Side-chain edits in a minibinder for a MarR-type domain

The target was an HTH marR-type domain-containing protein from Bacilli.

Target sequence: MSLYEQVKRINEAEYTINRLVFKHYKQYLNSGITTQQAVLLDIVYLLKRITVGEIAIEMNISSSAVSQLIAKLEKKQYIKREVNPQNRREVFITLDDKGMEYFKKQDYVEQQVADKIYSKLSSIEIDELERIVNKLREIAMKEL

Starting binder: MSERQRRLERILKFLMSVISDFPLKYIVPLIMEYVEEAEEESPGGELSEEFIEEAFEDVELFLHHARRKLERMQ

The two are predicted to dock like this:
Amino acid sequence: MSLYEQVKRINEAEYTINRLVFKHYKQYLNSGITTQQAVLLDIVYLLKRITVGEIAIEMNISSSAVSQLIAKLEKKQYIKREVNPQNRREVFITLDDKGMEYFKKQDYVEQQVADKIYSKLSSIEIDELERIVNKLREIAMKEL
Amino acid sequence: MSERQRRLERILKFLMSVISDFPLKYIVPLIMEYVEEAEEESPGGELSEEFIEEAFEDVELFLHHARRKLERMQ
């Protein structure tokens, strides 16, 4: 078996794991939002406080399209508008209760994966997995 | 099934196997589920060209976001 074929099987195993996790925890992970809405939420989560104009730049779409996404997410309490207390003409988009809950559910799923799947590995196996993945990262950083 | 539909499925499967960043990790499955539900509702699992194009637009949006996020990690 070639190295290339072995790497392909590793990738197929990773795909299978990720697919099984999503299907098992679907009620926590599929909140009924679109891909555009999920991307917008991740941008707000990453950057914390951001304007409509900045979101439009990040997503490479018009400010009008961003405003439409925001209106839908705001209505569902995923995000909210906050006036900048130091500049009342500036309005920031931040996470609201449902937006924070959306990410807390993902964190819960990550915890469950560790507790149910990774816990079945020995301490030696998990340490070696961490070491190997970190080694691959270092190699990729040098070679690419 | 069309060539473009096969390509879409291969790209989604690939992204599922290589994306490890939480929370980006859970956006690709949303796209994949959306495609799979449409396939189940379609005769022979064939998707319209319009649906396939919309799915590719979602993939492009995700990849654009992932690239910008990685650039910020530098």

All structures and binding effects here were computed rather than measured, and may be mistaken.

The edits I31->T and H65->Q together appeared highly detrimental to predicted binding. In the starting design, the first incumbent, I31 on helix 2 rested against target T35, while H65 on helix 3 lay against target V39 and I43 and hydrogen-bonded to D42. The variant could not be placed reliably on the target. Losing nonpolar bulk or the histidine ring may have been responsible.

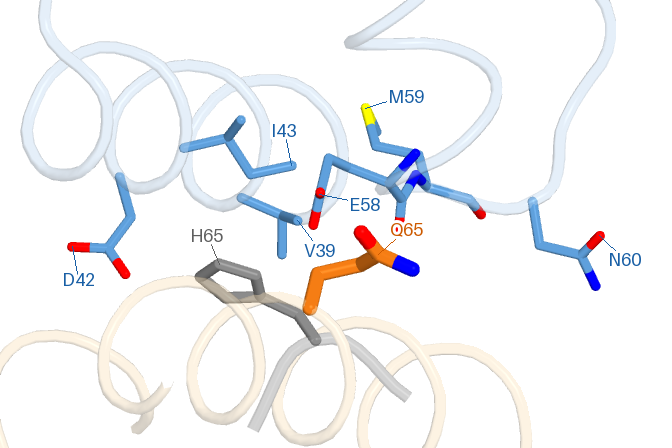
H65->Q overlaid on the earlier pose, with the old side chain gray, the new one orange and target residues, including V39, D42 and I43, blue. Each close-up shows one of several predicted models, with close polar atoms joined by dashes; the discussion ignores those that don't recur across predictions.

Next, M16->F and R68->H were examined, and predicted binding was greatly diminished. M16 on helix 1 had touched target Y15, N18 and R19, and R68 on helix 3 had formed a salt bridge with target E58. No dependable pose emerged. Histidine, shorter and mostly uncharged, would be a poor partner for that glutamate, though either edit could have done the damage.

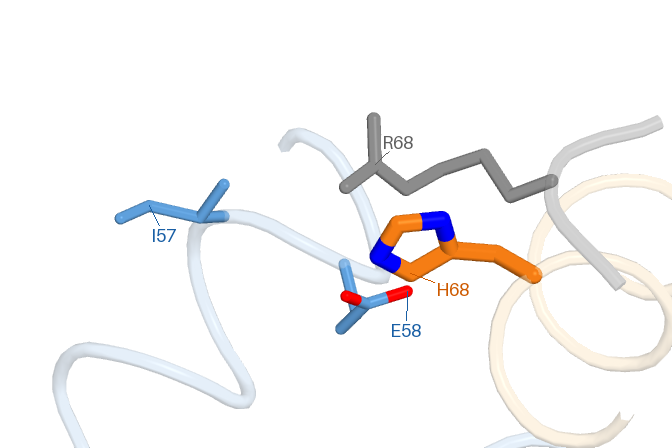
R68->H overlaid on the earlier pose, beside target I57 and E58.

In terms of predicted binding, M32->W with H65->Y was neither a gain nor a loss, and the incumbent stayed. On helix 2, the tryptophan kept methionine's contact with target R19 but lost Y15. The tyrosine preserved the contacts with target V39, I43 and D42 and added a hydrogen bond to the D42 backbone. Position 65 thus seemed to accept another ring able to donate a hydrogen bond.

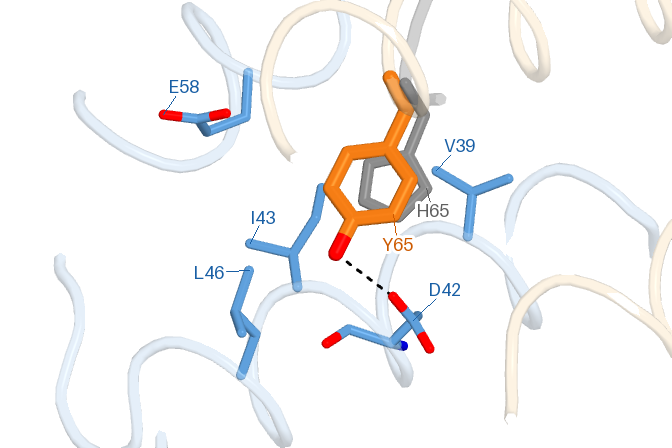
H65->Y with target V39, D42 and I43.

The variant carrying E57->R and D58->L, both on helix 3, was classed as affinity-enhancing in the predictions and became the incumbent. Position 57 had no lasting target contact before or after. Leucine gave up the aspartate's hydrogen bond to target T35 but still leaned on that residue, while binder L30 lost contact with target F22. Leucine may have spared the cost of stripping water from a carboxylate, but the pair also made the binder less negative, and the effects could not be separated.

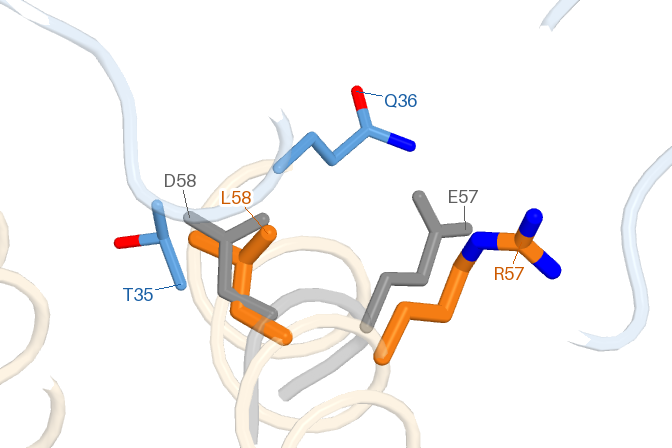
D58->L and E57->R with target T35 and Q36.

Binding was modelled for Y26->F with E33->D on helix 2, which neither helped nor hurt and were not kept. Phenylalanine lost tyrosine's hydrogen bond to target E110, stayed against L29, Q106 and V109, and gained F22. The aspartate left target F22, kept the salt bridge to K26 and added another to R19. The ring at 26 probably mattered more than its hydroxyl, unless the new salt bridge masked a loss.

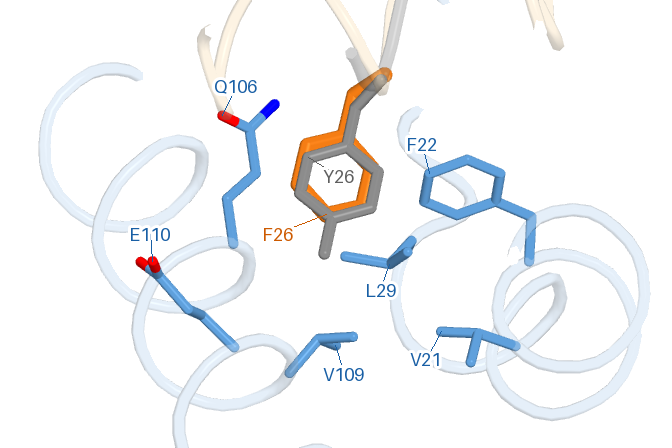
Y26->F with target F22, L29, Q106, V109 and E110.

What S17->F and L58->M did to predicted binding was weaken it severely. S17 on helix 1 had sat against target N11 and Y15, and L58 against target T35. The variant's position on the target was uncertain. A phenyl ring might not have fitted in the serine's place, although the more flexible methionine could also have contributed.

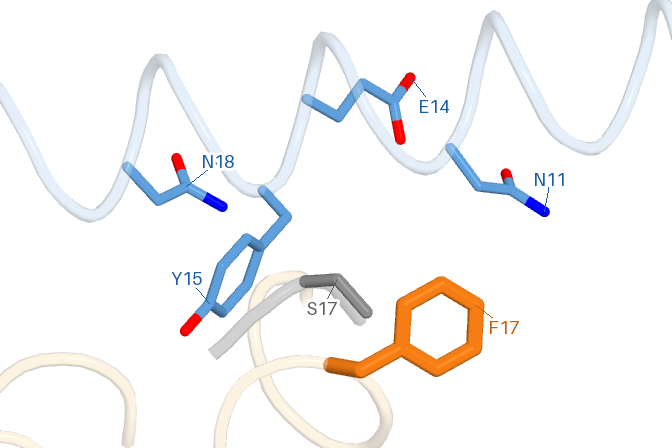
S17->F with target N11, E14, Y15 and N18.

P23->H with A38->G, both on helix 2, appeared very harmful to predicted binding and left no trustworthy pose. P23 had nestled against target Y45 and F103, aromatic partners well suited to proline's compact ring. Binder A38 had no stable target contact, but glycine tends to loosen helices, so either the interface or the fold could have suffered.

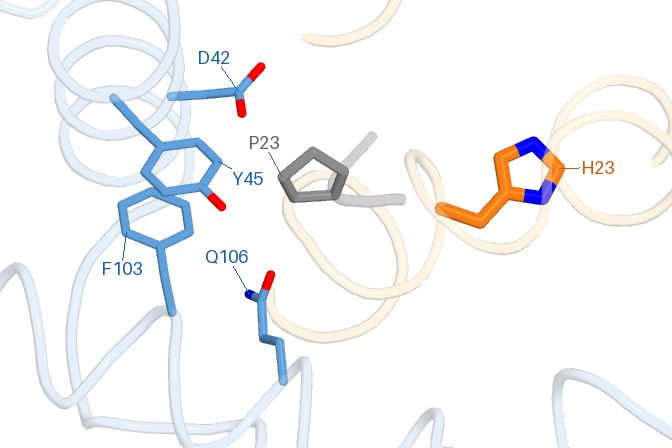
P23->H overlaid on the earlier pose, near target Y45 and F103.

When S17->A and M73->F were examined, predicted binding was essentially unaffected, and neither was retained. Alanine matched serine's contacts with target N11 and Y15, suggesting that the hydroxyl was dispensable. Near the end of helix 3, phenylalanine reached target L46 where methionine had held no contact, without evident benefit.

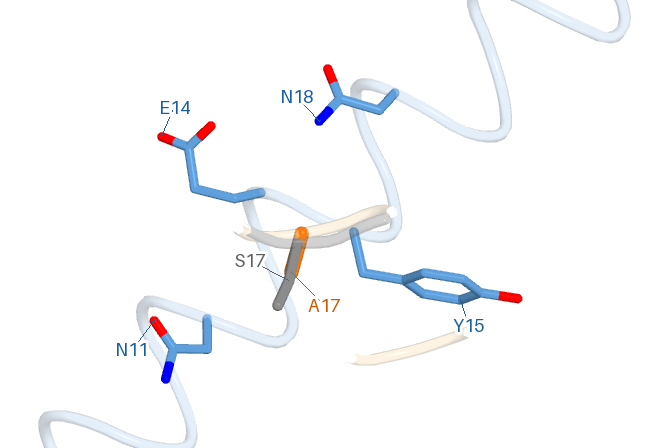
S17->A with target N11, E14, Y15 and N18.

For predicted binding, I27->M with L61->S was a long step backward from the incumbent. On helix 2, methionine kept isoleucine's contacts with target A38 and V39 and extended to D42. On helix 3, L61 had lain among target Q36, V39 and M59, whereas serine only grazed Q36 and V39. Binder F22 and P23 also lost some contacts. Uncovering a largely hydrophobic patch was a plausible cause, though the serine was not tested alone.

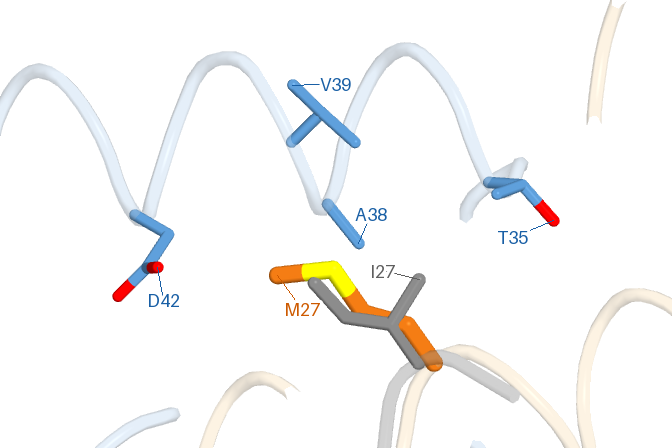
I27->M with target T35, A38, V39 and D42.

The predictions classed S17->V with I27->Q as strongly affinity-reducing. Valine still touched target N11 and Y15. Glutamine kept target A38 and hydrogen-bonded to Y102 but lost V39, while binder P23 shifted from target Y45 toward D42. A polar amide may have been a poor exchange for hydrophobic cover of V39, and the branched valine may have added strain in helix 1.

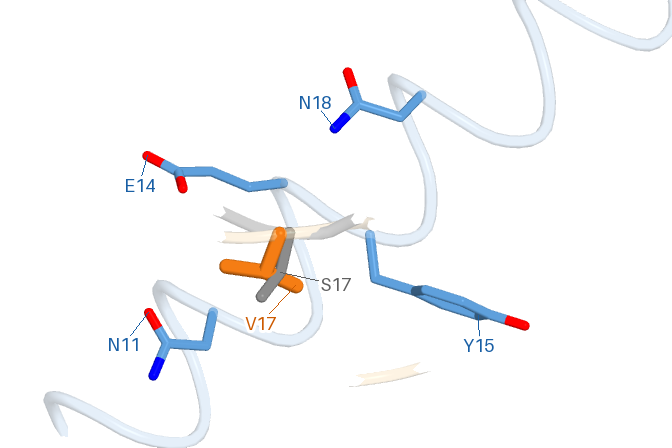
S17->V with target N11, E14, Y15 and N18.

Binding was computed for I27->V with L61->A, which hurt it badly and gave no credible placement. Both edits shortened side chains that had met target V39, with I27 also covering A38 and L61 covering Q36 and M59. The result suggested that this patch needed bulk as well as nonpolar character.

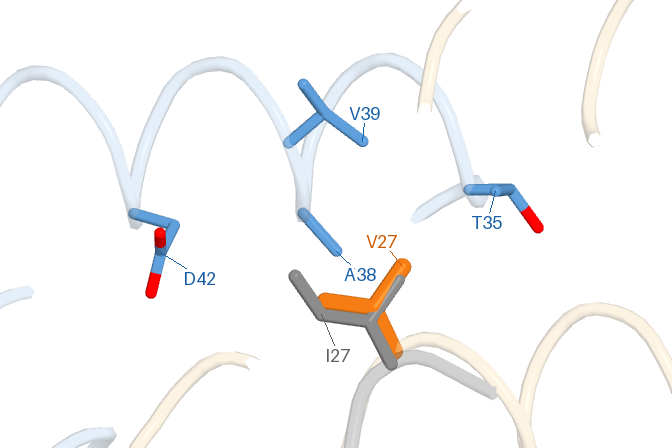
I27->V with target T35, A38, V39 and D42.

The effect of M16->F with L24->I was to weaken predicted binding sharply. Phenylalanine still touched target Y15, N18 and R19, but the backbone hydrogen bond to N18 disappeared, and binder S17 lost target N11 and Y15. Position 24 on helix 2 merely brushed target D42 with either residue. Both variants containing F16 had fared poorly, hinting that the rigid ring unseated helix 1, although neither isolated it.

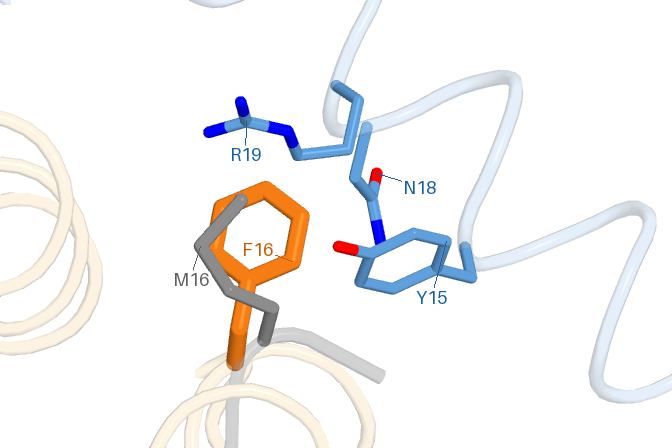
M16->F with target Y15, N18 and R19.

R68->E with K69->N, on helix 3, appeared detrimental to predicted binding. The salt bridge from R68 to target E58 gave way to neighboring negative charges. Asparagine kept lysine's contact with target L46 but lost its salt bridge to D42. Both changes removed positive charge facing acidic residues, a likely explanation for the decline.

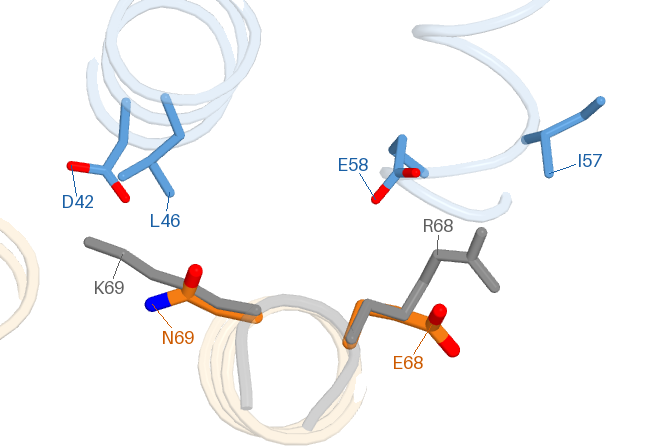
K69->N and R68->E with target D42, L46, I57 and E58.

P29->S and M32->I were then examined on helix 2. Predicted binding was greatly enhanced, and this variant became the incumbent. Serine touched target F22 as proline had, and isoleucine kept target R19 while losing Y15. Binder M16 moved from target R19 to target F22, which binder F22 now also reached. These contacts did not readily explain so large a gain. Removing a proline may have let the helix settle better, but the credit belonged to the pair.

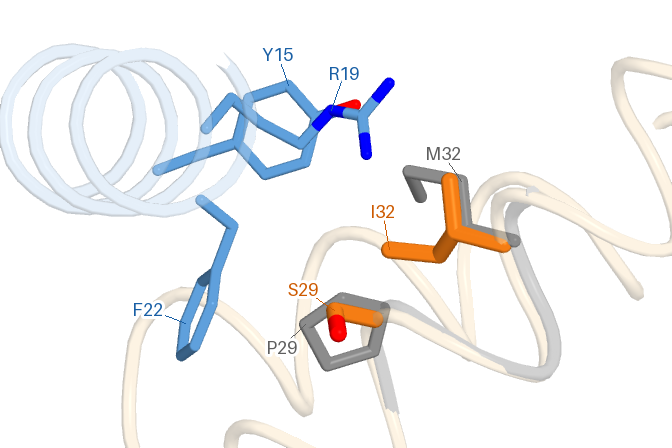
M32->I and P29->S with target Y15, R19 and F22.

In predicted binding, S17->N with L30->I was level with the incumbent, which remained. Asparagine kept target Y15, reached E14 and added backbone hydrogen bonds with the target's N11 to Y15 stretch. Binder M16 lost its backbone hydrogen bond to target N18, so that bond was apparently replaceable. On helix 2, both leucine and isoleucine only skimmed the target around I33 to A38.

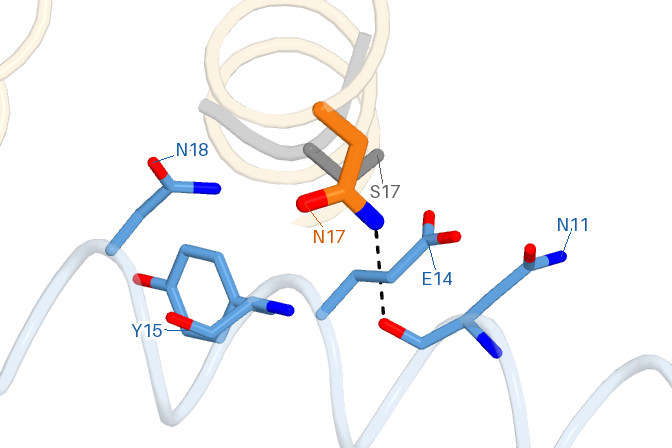
S17->N with target N11, E14, Y15 and N18.

The pair I27->L and L30->Q was predicted to be affinity-reducing and was not kept. Leucine touched target A38 and V39 just as isoleucine had, and glutamine remained peripheral. Binder E33 and E37 gained salt bridges to target K26, but binder S17 lost target Y15 and binder Y26 lost a hydrogen bond to target S31. The cause was unclear from the edited residues' contacts, and a small shift in fit was possible.

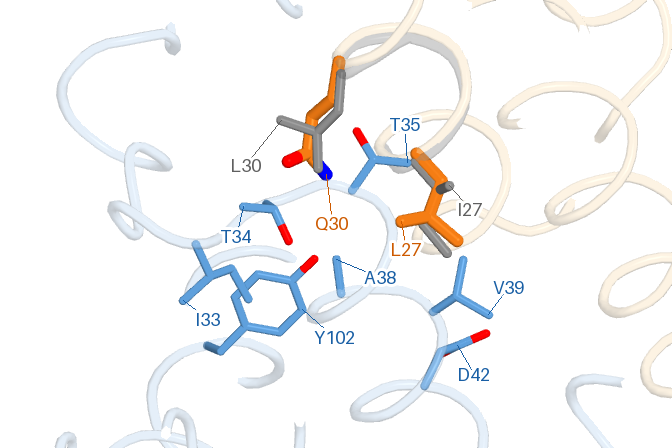
I27->L and L30->Q with target T35, A38, V39 and Y102.

The best design overall carried P29->S, M32->I, E57->R and D58->L. It was predicted to bind far better than the start, with a confidently modelled interface.

Final binder: MSERQRRLERILKFLMSVISDFPLKYIVSLIIEYVEEAEEESPGGELSEEFIEEAFRLVELFLHHARRKLERMQ

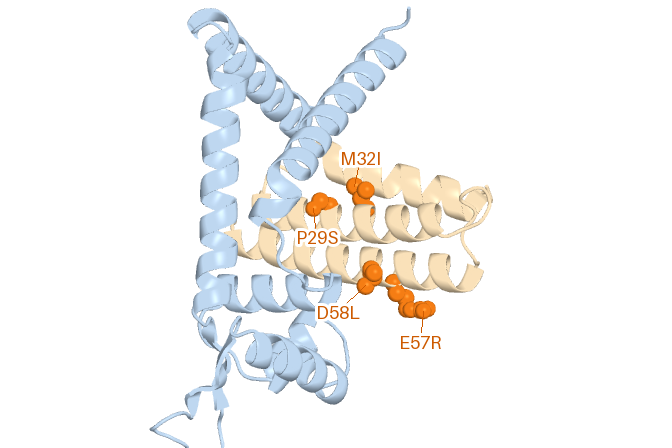
The final complex, with the target pale blue, the binder pale orange and side chains that differ from the start as orange spheres.

For this target, the predictions favored full-sized aliphatic residues over the A38, V39 and M59 surface, supplied by binder I27 and L61. Every variant that altered either fared worse, although always alongside a second edit. They also favored histidine or tyrosine at binder position 65, facing target V39, I43 and D42, and positive side chains at 68 and 69 against target E58 and D42. Binder R72, never edited, also paired with target E58.

Elsewhere, the favored binder had I31 and L58 against target T35, P23 against target F103, and an aromatic ring at 26 near target L29 and Q106. Serine at 29 with isoleucine at 32, beside target F22 and R19, gave the largest predicted gain. Near target Y15, methionine suited position 16, and serine, alanine or asparagine suited 17. The predictions argued for avoiding phenylalanine at 16 or 17, valine at 17, smaller or polar residues over target V39 at 27 and 61, and the loss of positive charge opposite the acidic patch. Additional hydrogen bonds or peripheral contacts did not reliably improve predicted binding.